The starting design is a 66-residue minibinder that lays two helices and their connecting loop across the strands of its target, a YcgL domain-containing protein from Planctomycetota. All structures and binding outcomes here are computed predictions, with nothing measured experimentally.

Target: MQPFHVYLYGPSQGPIATSFEDAADRLEQEPRLHFEPDGSFVWSLDAKEQIYGMLYDAQQQLQYVDLQGHCRLEIWQRLIVAIAGESADKCEVMVIPSRELKDLQAFERSKWGPLD

Starting design: GDEEIERRAAEMTEGTVARYIEAMGAQAREEGEDDSWVRSEAFLSPMRAFLLQRYRERLEAERAAQ

Backbone model:
Amino acid sequence: MQPFHVYLYGPSQGPIATSFEDAADRLEQEPRLHFEPDGSFVWSLDAKEQIYGMLYDAQQQLQYVDLQGHCRLEIWQRLIVAIAGESADKCEVMVIPSRELKDLQAFERSKWGPLD
Amino acid sequence: GDEEIERRAAEMTEGTVARYIEAMGAQAREEGEDDSWVRSEAFLSPMRAFLLQRYRERLEAERAAQ
């Protein structure tokens, strides 16, 4: 698995349409995910799959999430749903360090797609 | 100053790491799995680096907002 380092945004580099509290509640429900009240979290499924993140909010409105790690596509998709809830499919990803912005489908194809 | 931020970020990092180790170890043991990987440096070192940088940035932002 190739590692990733991204910032997760809502549409047009805007806020993600959910509150910090709602995202935290959803994240805390995932097995093997440890969430801290300050918005940091680590999700380790086994010795090979680990994701660490930091939620950034303003006035409890989730602005973006810094995500770094490596995992299979299923875990990535569960993570985005846990963070963004009903807004998950509208999120965009900024790849670090290039700062290239991609919609979720483009990012997922680039990382886990059937490429030969 | 900067030395205080580094000290506080390190304390926050090690606190989070300790809580993480306890939580993940407990889950592994509950599932009947070996829990030694939770304490390995290959596992912990990238996590520490991520957290330390994030906590440093947060503390710098707090100072700037004063």

Each mutant is compared with the reference, the best design so far, which is initially the starting design.

## R19S

Arg19, in the binder's first helix, forms a salt bridge with target Glu36. Does R19S help or hurt binding?

It hurts predicted binding, and the mutant cannot be placed reliably on the target. Serine is probably too short to reach Glu36.

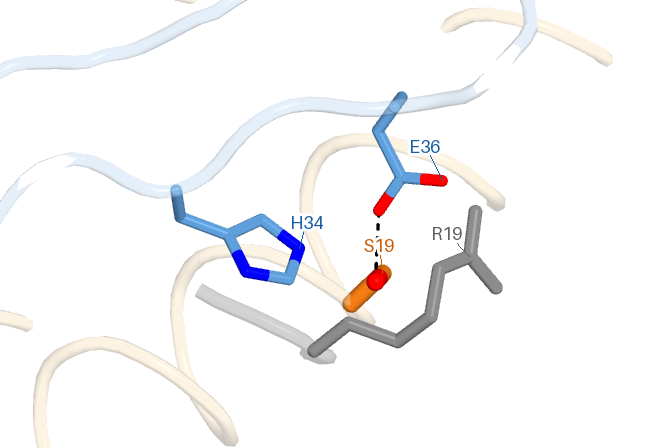
R19S near target His34 and Glu36, with the old side chain gray, the new one orange and target residues blue. The close-ups each come from a single predicted structure, whose polar contacts are dashed; the text goes by what most predictions agree on, which may be fewer bonds.

## Q27G

Binder Gln27, in the first helix, rests against target Arg32 and hydrogen-bonds to its backbone. Does the binder attach better after Q27G?

No, it is predicted to attach about as before. Glycine only grazes Arg32, and binder Glu31 loses its salt bridge there. A new hydrogen bond from binder Tyr20 to the target's Ser40 backbone may compensate.

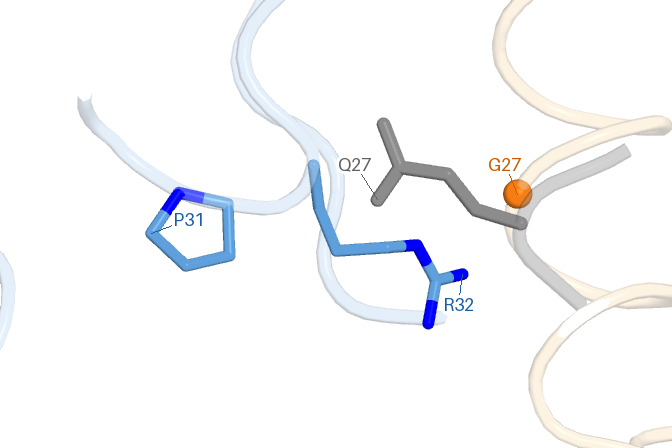
Q27G beside target Pro31 and Arg32.

## P46Y

Pro46, in the binder's second helix, lies against target Tyr52. Would binding be better or worse after P46Y?

Worse, according to the prediction, which yields no dependable pose. Tyrosine may be too bulky to replace the compact proline ring.

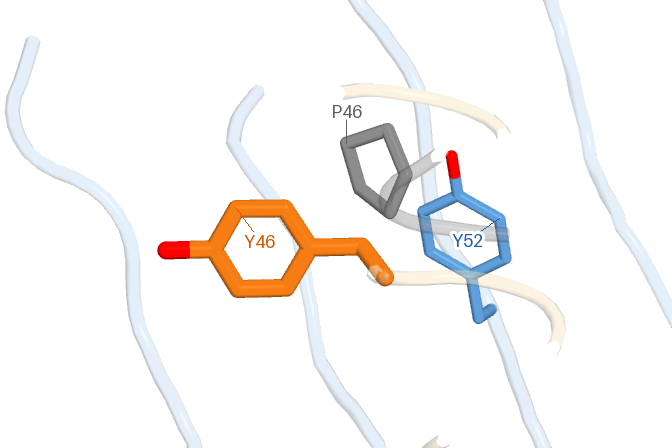
P46Y beside target Tyr52.

## R54Y

Binder Arg54, in the second helix, touches target Met54 and pairs with target Asp66. Is R54Y a gain-of-affinity mutation?

No, predicted affinity falls, and the binder's placement becomes uncertain. A rigid ring may fit poorly where a flexible polar chain lay.

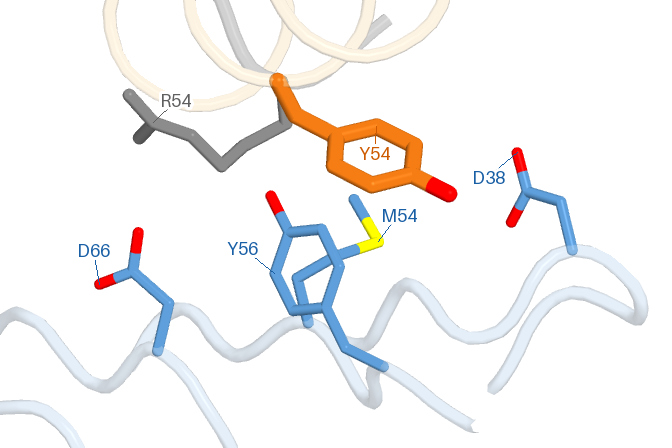
R54Y among target Asp38, Met54, Tyr56 and Asp66.

## R19N

R19N replaces the binder arginine paired with target Glu36. Would you agree that this makes a better binder?

Disagree: the two are predicted to be about equal. Asparagine touches Glu36 and hydrogen-bonds to it, suggesting that a neutral partner can stand in for the salt bridge.

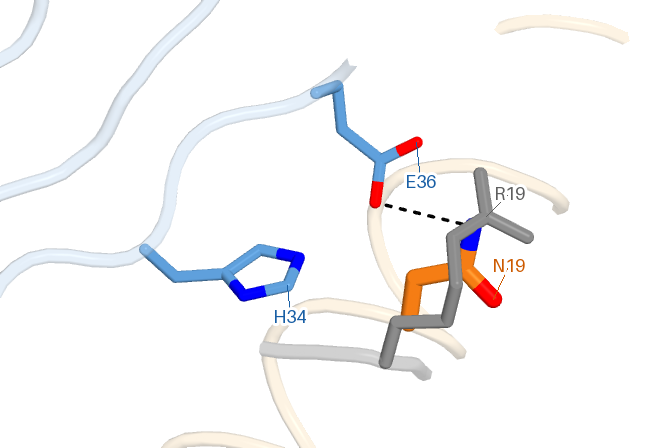
R19N near target His34 and Glu36.

## R58E

Binder Arg58, in the second helix, hydrogen-bonds to the backbone of target Asp38 and Leu55. Does R58E help or hurt?

It is expected to hurt, and no trustworthy pose emerges. Glutamate cannot donate those hydrogen bonds, and Asp38 may repel it.

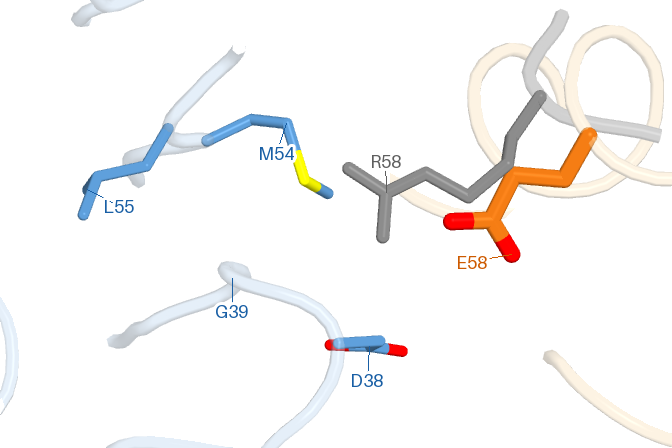
R58E near target Asp38, Gly39, Met54 and Leu55.

## P46F

P46F puts phenylalanine where binder Pro46 meets target Tyr52. Does the binder now attach better?

No, it is predicted to attach less well, with no settled position. Since tyrosine fares likewise, the likely cause is aromatic bulk or the loss of proline's backbone constraint.

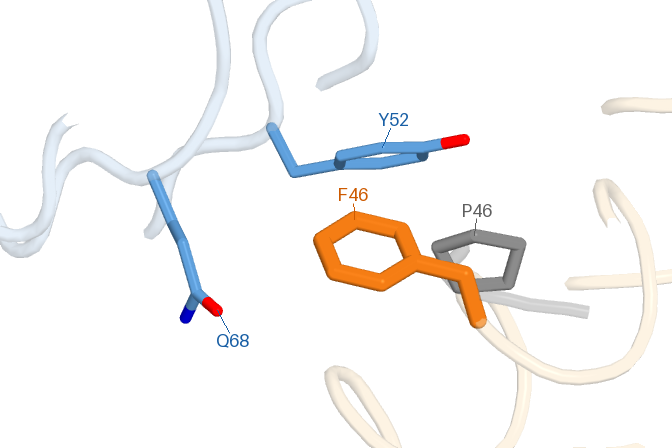
P46F near target Tyr52 and Gln68.

## E33L

Glu33, in the binder's loop, makes a salt bridge with target Arg32. Would binding be better or worse after E33L?

Neither: computed binding is similar. Leucine hardly reaches Arg32, while hydrogen bonds appear to target Ser40 and Tyr52. This salt bridge seems dispensable.

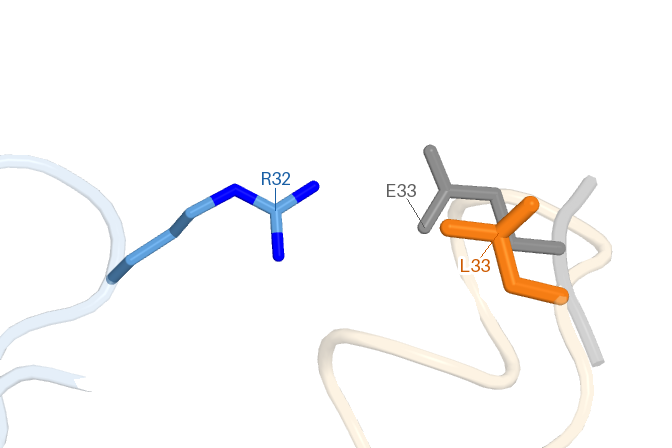
E33L beside target Arg32.

## R19L

R19L swaps the binder's charged partner for target Glu36 for a hydrocarbon side chain. Does it raise affinity?

No, it lowers predicted affinity and leaves the pose unresolved. Taken with serine and asparagine, leucine suggests that this position needs a polar group able to reach Glu36.

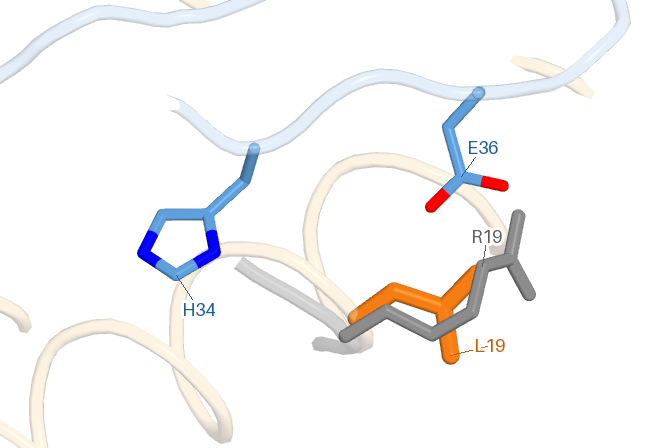
R19L near target His34 and Glu36.

## R54E

R54E reverses the charge of binder Arg54, which contacts target Met54 and Asp66. Is it fair to claim an improvement?

No, modelled binding is about equal. Glutamate still lies against both and hydrogen-bonds to target Tyr56, perhaps offsetting repulsion from Asp66. Positive charge is apparently not essential here.

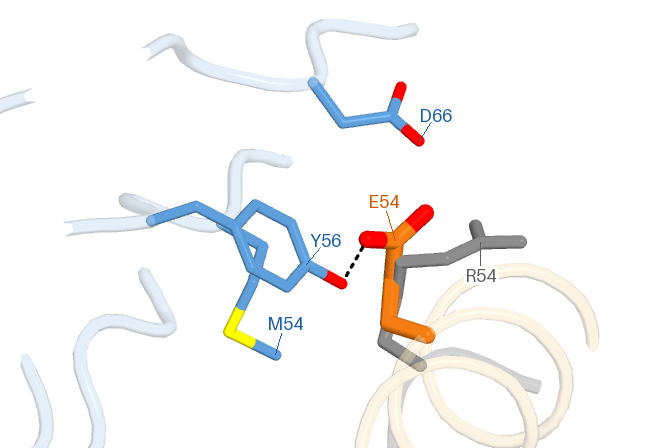
R54E among target Met54, Tyr56 and Asp66.

## L51I

Binder Leu51, in the second helix, only brushes target Ser40. Does L51I help or hurt?

It hurts in the prediction, and the binder finds no reliable placement. So faint a contact does not explain this, though isoleucine's branching near the backbone might disturb the helix.

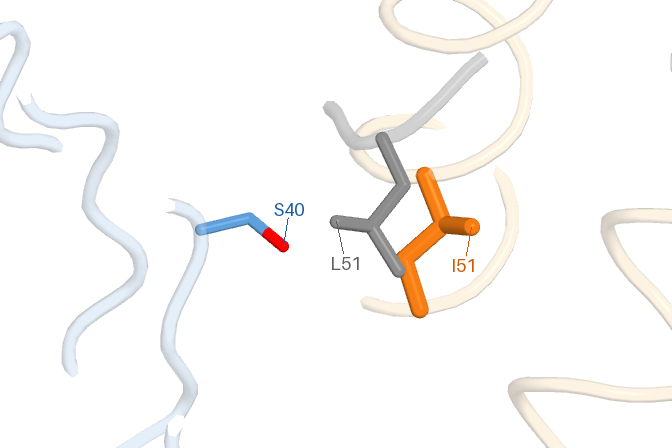
L51I beside target Ser40.

## Y20Q

Binder Tyr20, in the first helix, covers target His34 and Val42 and hydrogen-bonds to target Ser44. Does Y20Q improve attachment?

No, predicted attachment is much as before, so the starting design remains the reference. Glutamine keeps the Val42 contact and bonds to the His34 backbone, plausibly trading one polar link for another.

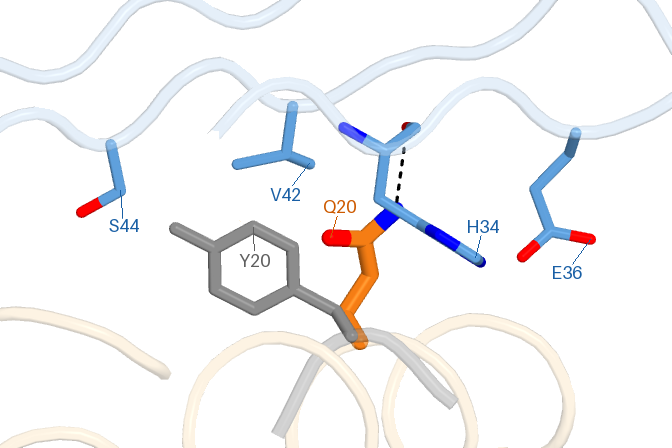
Y20Q among target His34, Glu36, Val42 and Ser44.

## T16V

Binder Thr16, in the first helix, sits against target Glu36. Would binding be better or worse after T16V?

Better, by prediction, and this mutant becomes the reference. Valine touches the same residue, so the contacts offer no explanation. Replacing a hydroxyl with a methyl may suit a partly buried site.

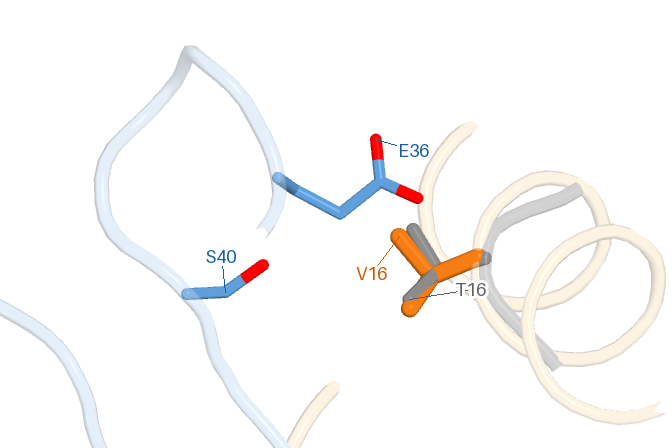
T16V near target Glu36 and Ser40.

## F43V

Binder Phe43, in the second helix, leans on target Ser44 and Gln50. Is F43V a gain-of-affinity mutation?

Yes, predicted affinity improves, and F43V joins T16V in the reference. Valine retains only the Gln50 contact. The smaller side chain may sit more comfortably on this polar patch.

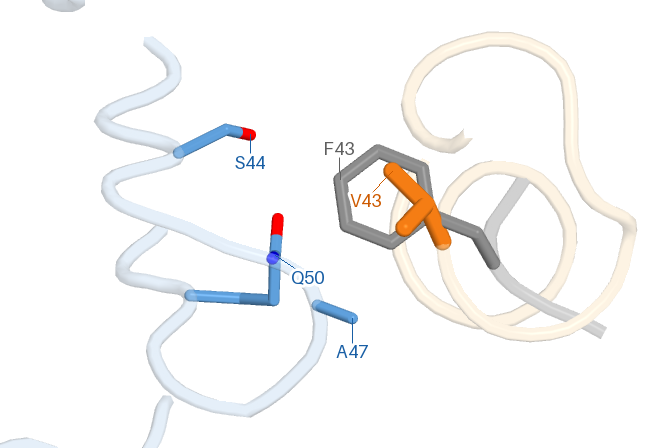
F43V near target Ser44, Ala47 and Gln50.

## M47R

Binder Met47, in the second helix, nestles against target Val42 and Tyr52. Would you agree that M47R improves on the reference?

Disagree: predicted binding is far worse. Arginine keeps both contacts and even adds hydrogen bonds to target Ser44 and Gln50. Burying a charge against hydrophobic residues probably costs more than those bonds repay.

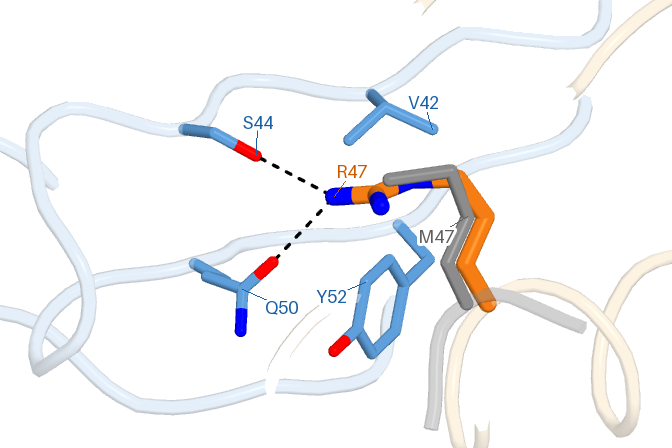
M47R among target Val42, Ser44, Gln50 and Tyr52.

## R58E with T16V and F43V

In the current reference, binder Arg58 forms a salt bridge with target Asp38. Does R58E help or hurt in this setting?

It again hurts predicted binding. Glutamate sits close to the negative Asp38, and binder Tyr55 stops packing against that residue. Repulsion fits both tests of this mutation.

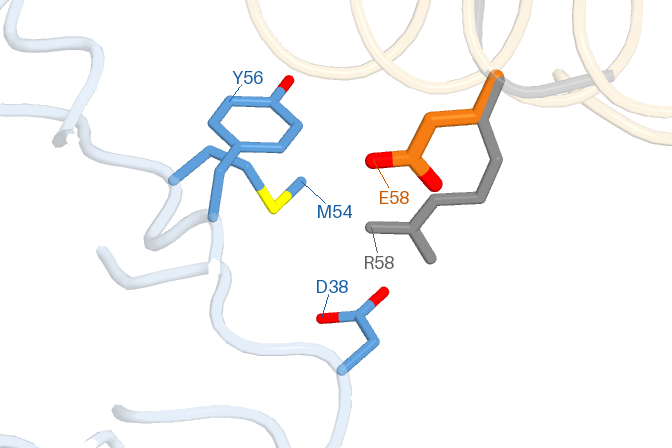
R58E near target Asp38, Met54 and Tyr56.

## A28V

Binder Ala28, in the first helix, has no consistent contact with the target. Does the binder attach better after A28V?

Yes, it is predicted to attach far better, and A28V enters the reference. Valine merely skims target Arg32, but binder Met24 now reaches target Ser44, and binder Arg58 meets target Met54. The benefit may be indirect, through packing within the binder that adjusts how its helices sit.

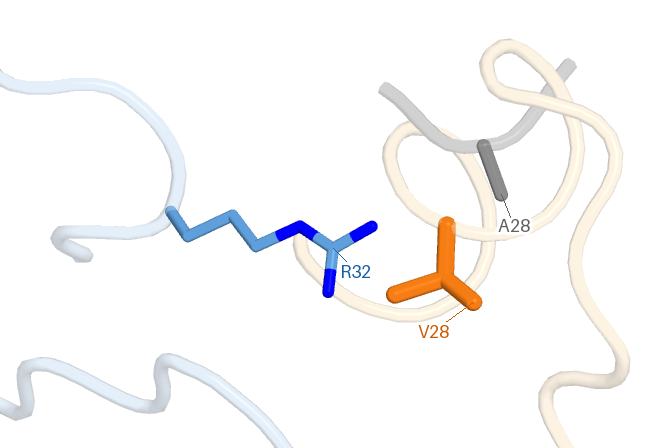
A28V beside target Arg32.

## W37H

Trp37, in the binder's loop, spans target Ser44, Asp46 and Ala47. Would binding be better or worse after W37H?

Worse, the prediction suggests, so tryptophan stays. Histidine keeps Asp46 and Ala47, but both it and binder Met24 lose Ser44. The smaller ring probably covers too little surface.

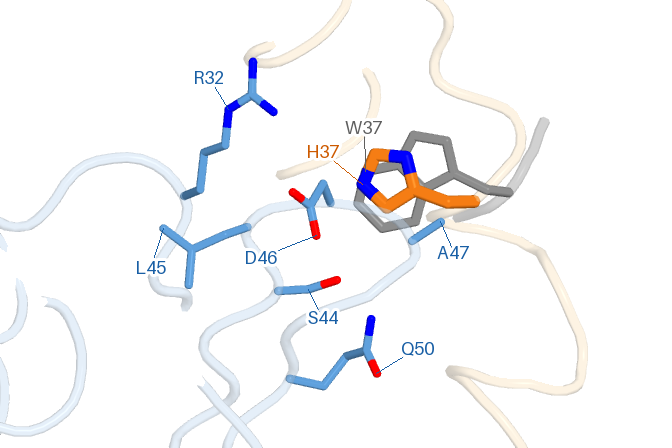
W37H near target residues including Ser44, Asp46 and Ala47.

## What the target wants

The best design carries T16V, F43V and A28V, and is predicted to bind far better than the starting design.

Final design: GDEEIERRAAEMTEGVVARYIEAMGAQVREEGEDDSWVRSEAVLSPMRAFLLQRYRERLEAERAAQ

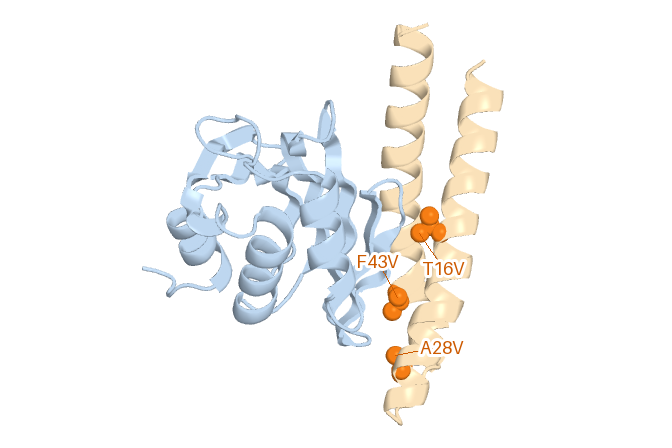
The final complex, with the target pale blue, the binder pale orange and the mutated side chains as orange spheres.

The predictions favor a hydrophobic center, with binder Pro46, Met47 and Phe50 gathered around target Tyr52, and the broad Trp37 ring over target Ser44, Asp46 and Ala47. The target's acidic residues call for polar partners: arginine or asparagine at binder position 19 for Glu36, and binder Tyr55 and Arg58 for Asp38. The roles of Phe50 and Tyr55 rest on modelled contacts alone. Valine is favored at binder positions 16, 28 and 43, while Y20Q, Q27G, E33L and R54E are each tolerated in the starting design without gain.

On the binder, the predictions argue against aromatic rings at 46, tyrosine at 54, arginine at 47, negative charge at 58, serine or leucine at 19, isoleucine at 51 and a smaller ring at 37.